# Designing a minibinder against a charged face of SdhE

How does a small protein hold on to a surface crowded with lysine and arginine? These side chains are flexible and well hydrated, so burying a charged tip is costly unless the binder supplies a partner. Their stems, though, are hydrocarbon and can be packed against, and acidic and nonpolar residues lie among them. That was the problem posed by our target, the FAD assembly factor SdhE from Alphaproteobacteria.

The target sequence: MTETLENRRKKLRIRAWRRGFKEADLILGRYADQALETMSETDVDDFDRLLDQLDADIYSWVIGSAPTPAAFDTPVMDALKSFRVDRDAAFGDGPKV

The starting design, a 63-residue minibinder: PNFSKEEREIIARAVSIYEEYFIKEGGSSEEELEFLDQLSETLSNDVLSQALDEMLKVLKAYQ

Every structure and binding outcome here came from a model, and none was measured.

At the start, the binder's helices 2 and 3 lay against a stretch of the target running from E3 to R18, with helix 1 and the loop after it also reaching the site. Each mutant was made from the best design so far, which I will call the baseline, and compared with it. Substitutions always refer to the binder.

## The arginines of the site

Following F22D, in helix 1, predicted binding to the target was about the same. Position 22 had hydrogen-bonded to the target's R18 through its backbone, which aspartate could do just as well, and the binder's S28 gained a backbone bond to that arginine. The new acid formed no salt bridge, perhaps explaining why it brought no benefit. F22 stayed.

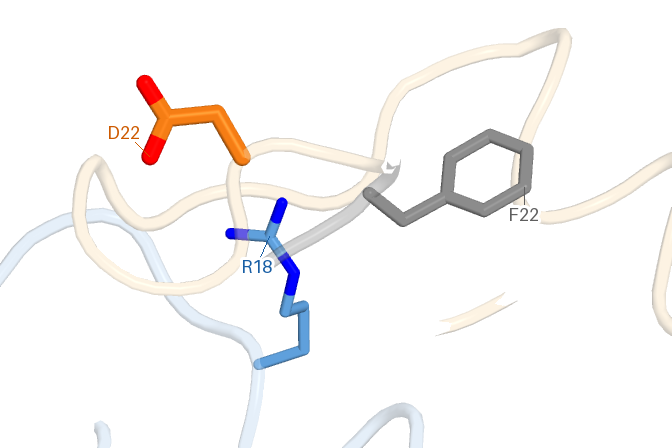
F22D beside the target's R18, with the old binder laid onto the new pose, the old side chain in gray, the new one in orange and target residues in blue. Each close-up shows one of several predicted models, with close polar atoms joined by dashes; only those that persist from model to model count as bonds in the text.

The binder was next changed by L33E, in helix 2, and what followed was an enhancement of predicted binding. Leucine had packed against the target's R15. Glutamate kept that packing and added a salt bridge, although it came close to the target's acidic D48 and D52. A long stem ending in a charge seemed to suit this mixed patch, and the mutant became the baseline.

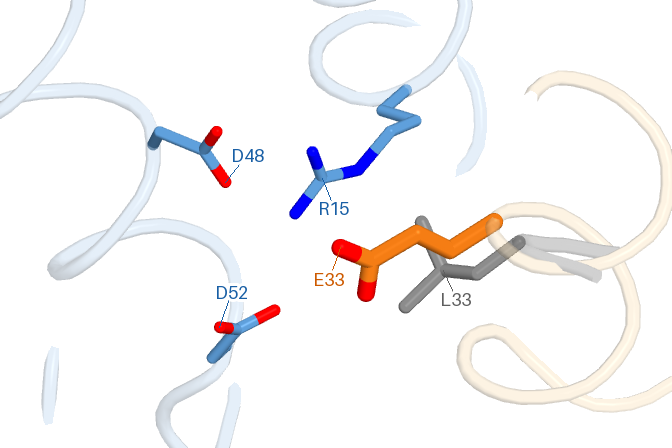
L33E with the target's R15, D48 and D52.

L59R, in helix 3, left the design a far weaker binder in the prediction. Like leucine, arginine lay against the target's W17 and R18, but it put a positive charge next to R18. The binder's F22 and S28 lost contacts with R18, and its E32 came away from R15. Repulsion plausibly disturbed this whole end of the interface, so L59 was retained.

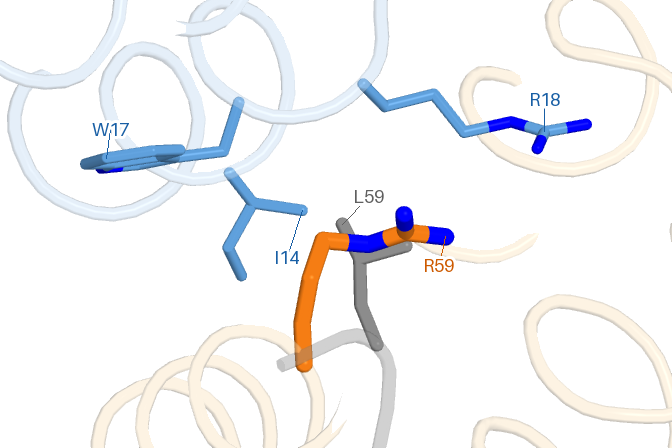
L59R with the target's I14, W17 and R18.

Under L56E, also in helix 3, the modelled interaction was essentially undisturbed. Leucine had covered the target's R13, I14 and W17. Glutamate packed only on R13, making a salt bridge to it while approaching the target's acidic D33. The gain and the losses may have cancelled, and the baseline kept its leucine.

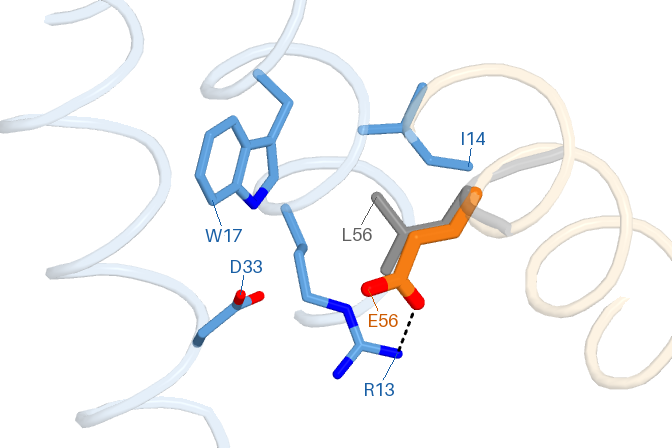
L56E with the target's R13, I14, W17 and D33.

## Helix 2 against K11 and R15

With L36T, the binder's predicted hold on the target loosened. Leucine had spanned the target's K11 and R15, whereas the shorter threonine reached only K11. The binder's L59 picked up I14, but F22 and S28 lost contacts with R18, and E32 with R15. I take this to mean that leucine filled a space that threonine could not. It stayed in place.

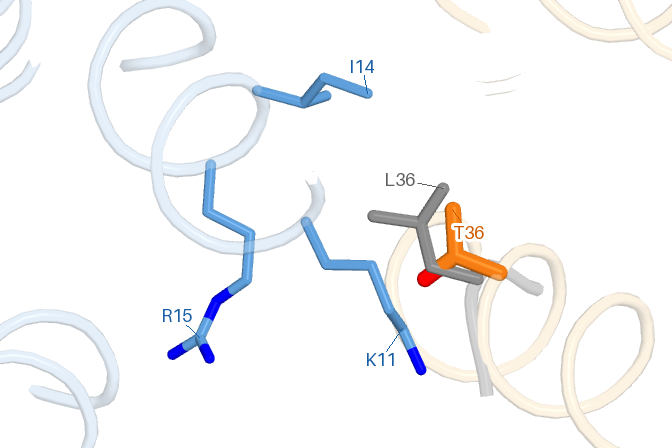
L36T with the target's K11, I14 and R15.

The next change was E33D, and its effect was a far looser computed hold. Aspartate still packed on the target's R15 and formed the salt bridge, so the local contacts say little about why. Farther away, the binder again lost contacts from F22 and S28 to R18 and from E32 to R15. Reaching the arginine with one less methylene may have pulled the helix out of position. E33 was kept.

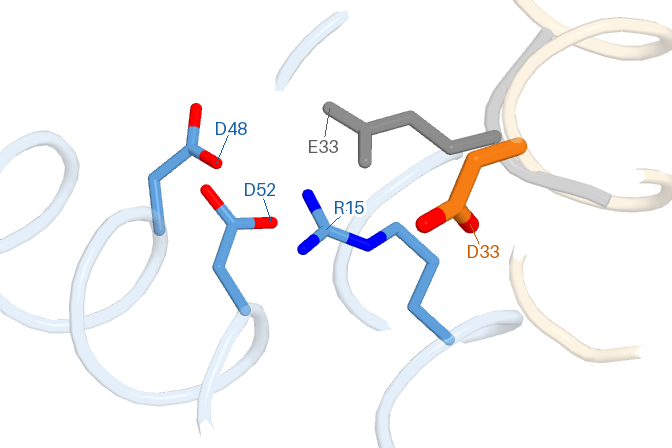
E33D with the target's R15, D48 and D52.

Following D37E, predicted binding was greatly reduced. Either acid made a salt bridge with the target's K11. With glutamate, however, the binder's E32 and L36 no longer packed on R15 and S28 lost its bond to R18, while L59 gained I14. The pose had apparently shifted, though the contacts do not reveal why, and D37 remained.

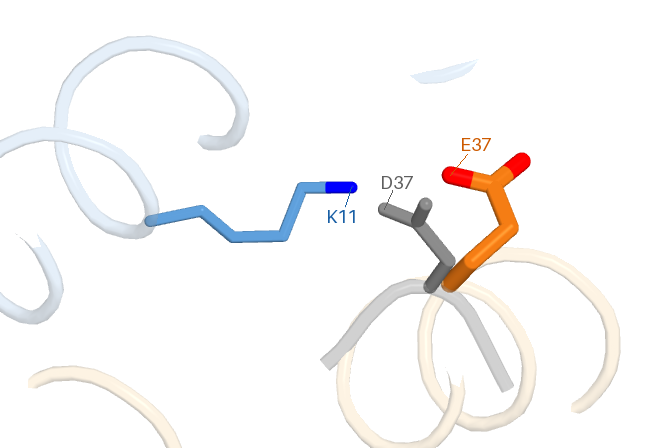
D37E with the target's K11.

The binder was then changed by E33N together with N45D, at the start of helix 3, and predicted binding was impaired. Asparagine at 33 still packed on the target's R15, but offered a hydrogen bond in place of the salt bridge. Aspartate at 45 preserved the packing on the target's T4 and the backbone bond to N7. Elsewhere the binder's E32 left R15 and L59 gained I14. The short, neutral residue at 33 is a plausible suspect, but neither substitution was tested alone. The pair was dropped.

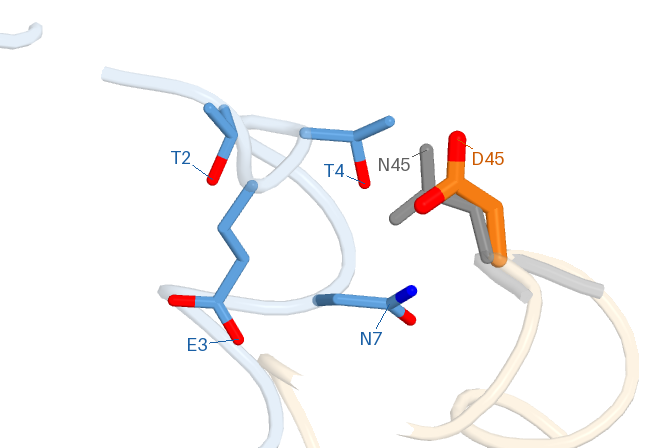
N45D, one substitution of the pair, with the target's T2, E3, T4 and N7.

L36K with D37K left a far weaker predicted binder. The model could not place this mutant on the target with confidence, so there are no new contacts to describe. The original leucine had packed on the target's K11 and R15, and the aspartate had paired with K11. Lysines facing these positive residues would be expected to repel them, although I cannot divide the blame between the substitutions. Neither was kept.

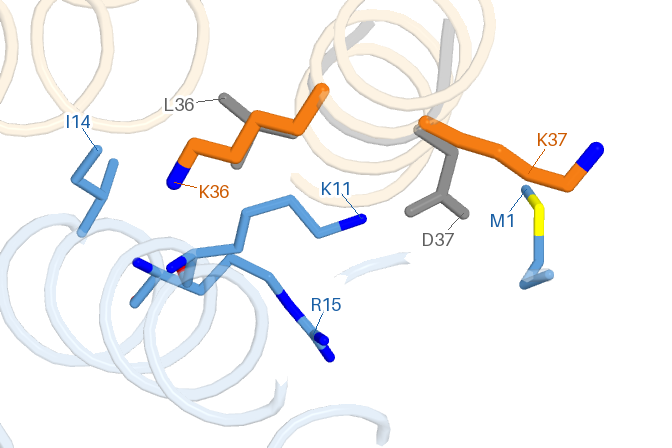
L36K and D37K laid onto the earlier design's pose, with the target's M1, K11, I14 and R15.

## Helix 3 and the binder's C-terminus

Due to N45D and Q63H together, the modelled interaction was reinforced. Position 45 again kept its contacts with the target's T4 and N7. At the C-terminus, glutamine had simply rested on the target's W17. Histidine packed on both W17 and D25, and hydrogen-bonded to the backbone of W17 and to D25, while the binder's L59 gained I14. A ring that can both pack and hydrogen-bond offers an attractive explanation, but its contribution was never isolated. Both substitutions entered the baseline.

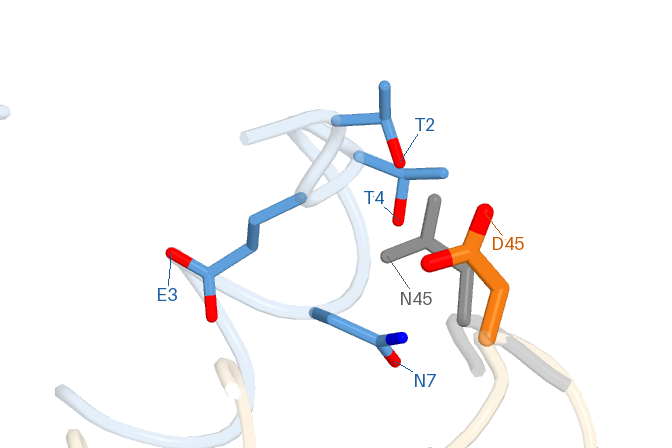
N45D, made alongside Q63H, with the target's T2, E3, T4 and N7.

With L56D, the predicted hold tightened. Like the earlier glutamate, aspartate gave up leucine's packing on the target's I14 and W17, paired with R13 and sat near the target's D33. This time the binder's D53 also formed a salt bridge with R13, though L52 and L59 lost touch with I14. The shorter acid may have let its neighbour share the arginine, but the baseline had also changed since L56E, so the comparison is imperfect. D56 was carried forward.

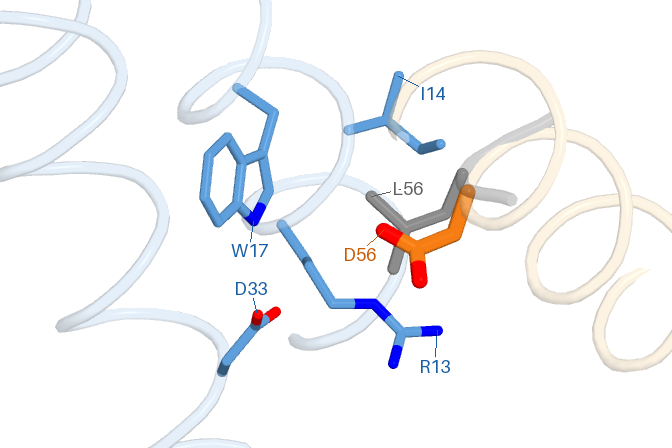
L56D with the target's R13, I14, W17 and D33.

Then came K60W, and the computed hold was far looser. Lysine had packed on the target's W17 and formed a salt bridge with the target's D33, despite lying near R13. Tryptophan kept only the packing. The binder's D53 lost its bridge to R13 and its packing on K10, and D56 no longer packed on R13, although L52 regained I14. Lysine had probably helped balance this cluster of charges, and it stayed.

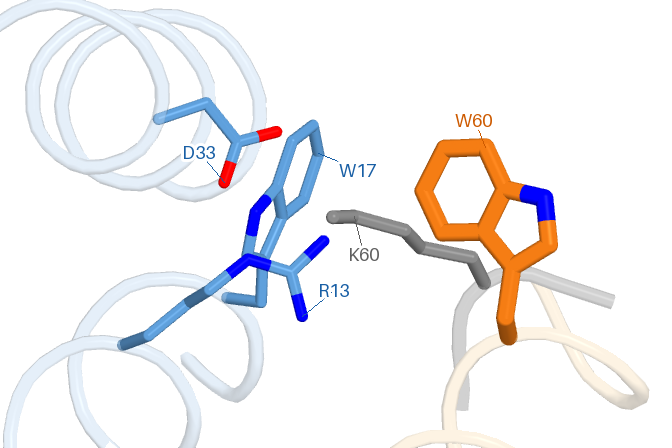
K60W with the target's R13, W17 and D33.

## Along helix 2 and the adjoining loop

Following E32W and L43W, predicted binding fell sharply. Glutamate at 32 had packed on the target's R15 and paired with R18, whereas tryptophan lay against K11 and I14 instead. In the loop, L43 had only grazed the target's M1, and its replacement found no lasting contact. The binder's F22 and S28 lost contacts with R18, and E33 its packing on R15, while L59 gained I14. Losing the acid at 32 could account for much of this, but the substitutions were not separated. Both were discarded.

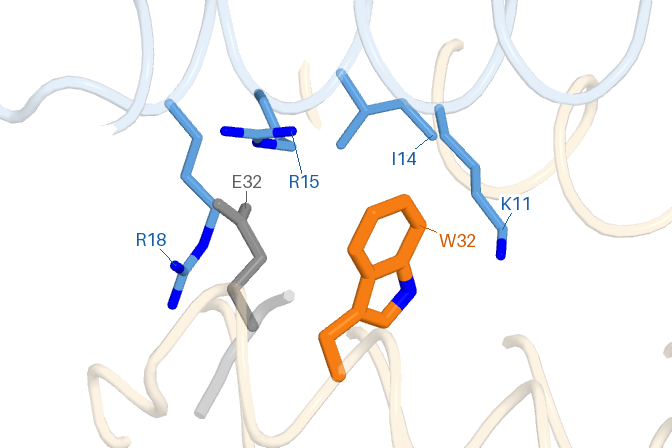
E32W, one substitution of the pair, with the target's K11, I14, R15 and R18.

The binder was changed by D37Q, with no net effect on predicted binding. A hydrogen bond to the target's K11 replaced the salt bridge. Glutamine is about as long as the glutamate that fared so poorly, so neither length nor charge alone explains this position. The baseline kept D37.

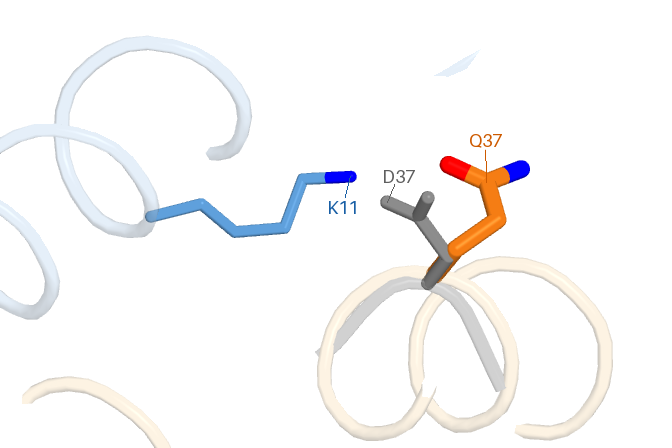
D37Q with the target's K11.

L36F left the design a weaker binder in the model. Phenylalanine touched the target's K11, I14 and R15, just as leucine did in this baseline. The binder's L52 and L59 gained I14, but D37 lost its bridge to K11 and E32 its packing on R15. Taken with L36T, this suggests a space sized for leucine, which remained.

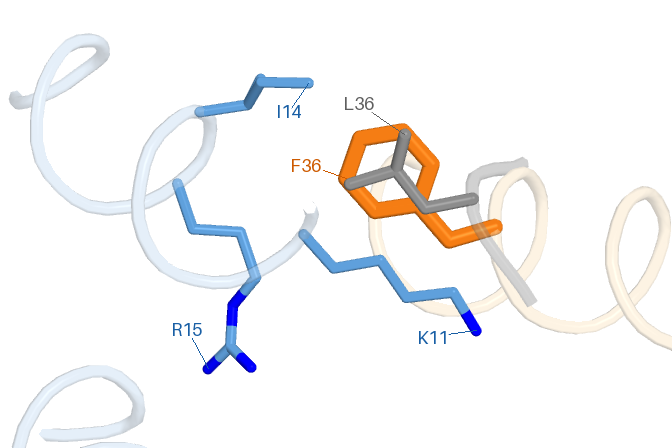
L36F with the target's K11, I14 and R15.

Due to D37V and L52D, the predicted interaction was badly undermined, and no reliable bound arrangement emerged. The binder's D37 had paired with the target's K11, while L52, in helix 3, had packed on N7, K10 and K11. Removing a polar partner while putting a charge into a packing position may have been too much, though their separate effects are unknown. The baseline stood.

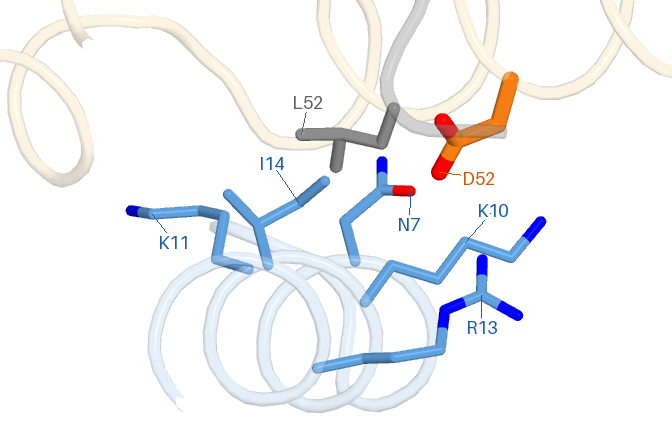
L52D, from the double mutant laid onto the earlier design's pose, with the target's N7, K10, K11, R13 and I14.

With E33K, the predicted hold was about unchanged, despite the reversal of charge. Lysine still packed on the target's R15, now as a like-charged neighbour, and formed salt bridges with the target's D48 and D52. Those were the very acids that glutamate had sat uncomfortably near. Either charge could apparently find a partner here, given a long enough side chain. E33 was retained.

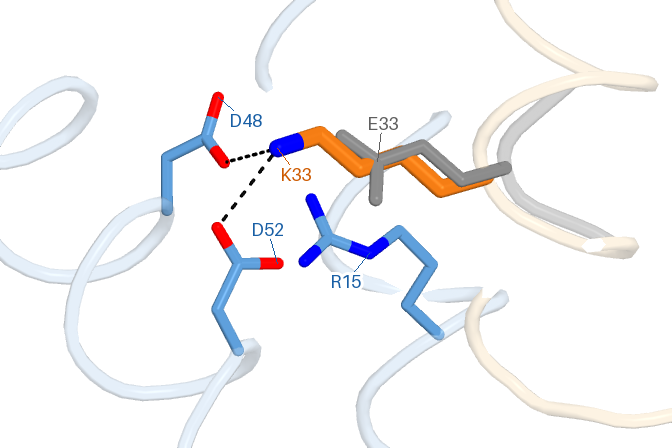
E33K with the target's R15, D48 and D52.

## What the target asks of a binder

The best design overall carried L33E, N45D, L56D and Q63H. It was predicted to bind far better than the starting design, with a confidently modelled interface.

Its sequence: PNFSKEEREIIARAVSIYEEYFIKEGGSSEEEEEFLDQLSETLSDDVLSQALDEMDKVLKAYH

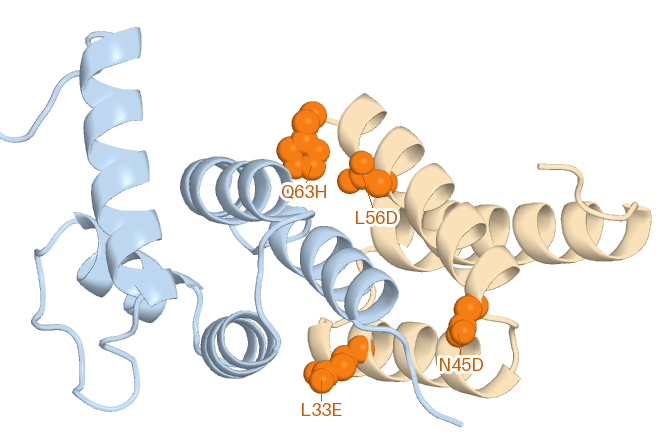
The whole final complex, with the target in pale blue, the binder in pale orange and the side chains that differ from the start as orange spheres.

The predictions favored nonpolar packing surrounded by well-placed charges. Leucine suited binder position 36, against the target's K11, I14 and R15, and position 59, against W17 and R18. The binder's L52 packed on N7, K10 and K11, but was only ever replaced as part of a pair.

Among the polar positions, the model preferred a long, charged side chain at binder position 33, either glutamate or lysine, and accepted aspartate or glutamine at 37. It favored aspartate at 56, sharing the target's R13 with the binder's D53, and lysine at 60, facing the target's D33. Histidine at 63 and aspartate at 45 were favored as a pair. Around the target's R18, the best design kept the binder's E32 salt bridge and backbone bonds from F22, G27 and S28.

The predictions argued against arginine at binder position 59, tryptophan at 60, threonine or phenylalanine at 36, and lysines together at 36 and 37. They also warned against treating the acids as interchangeable: aspartate at 33 and glutamate at 37 each kept their salt bridge, yet each cost a great deal of predicted binding.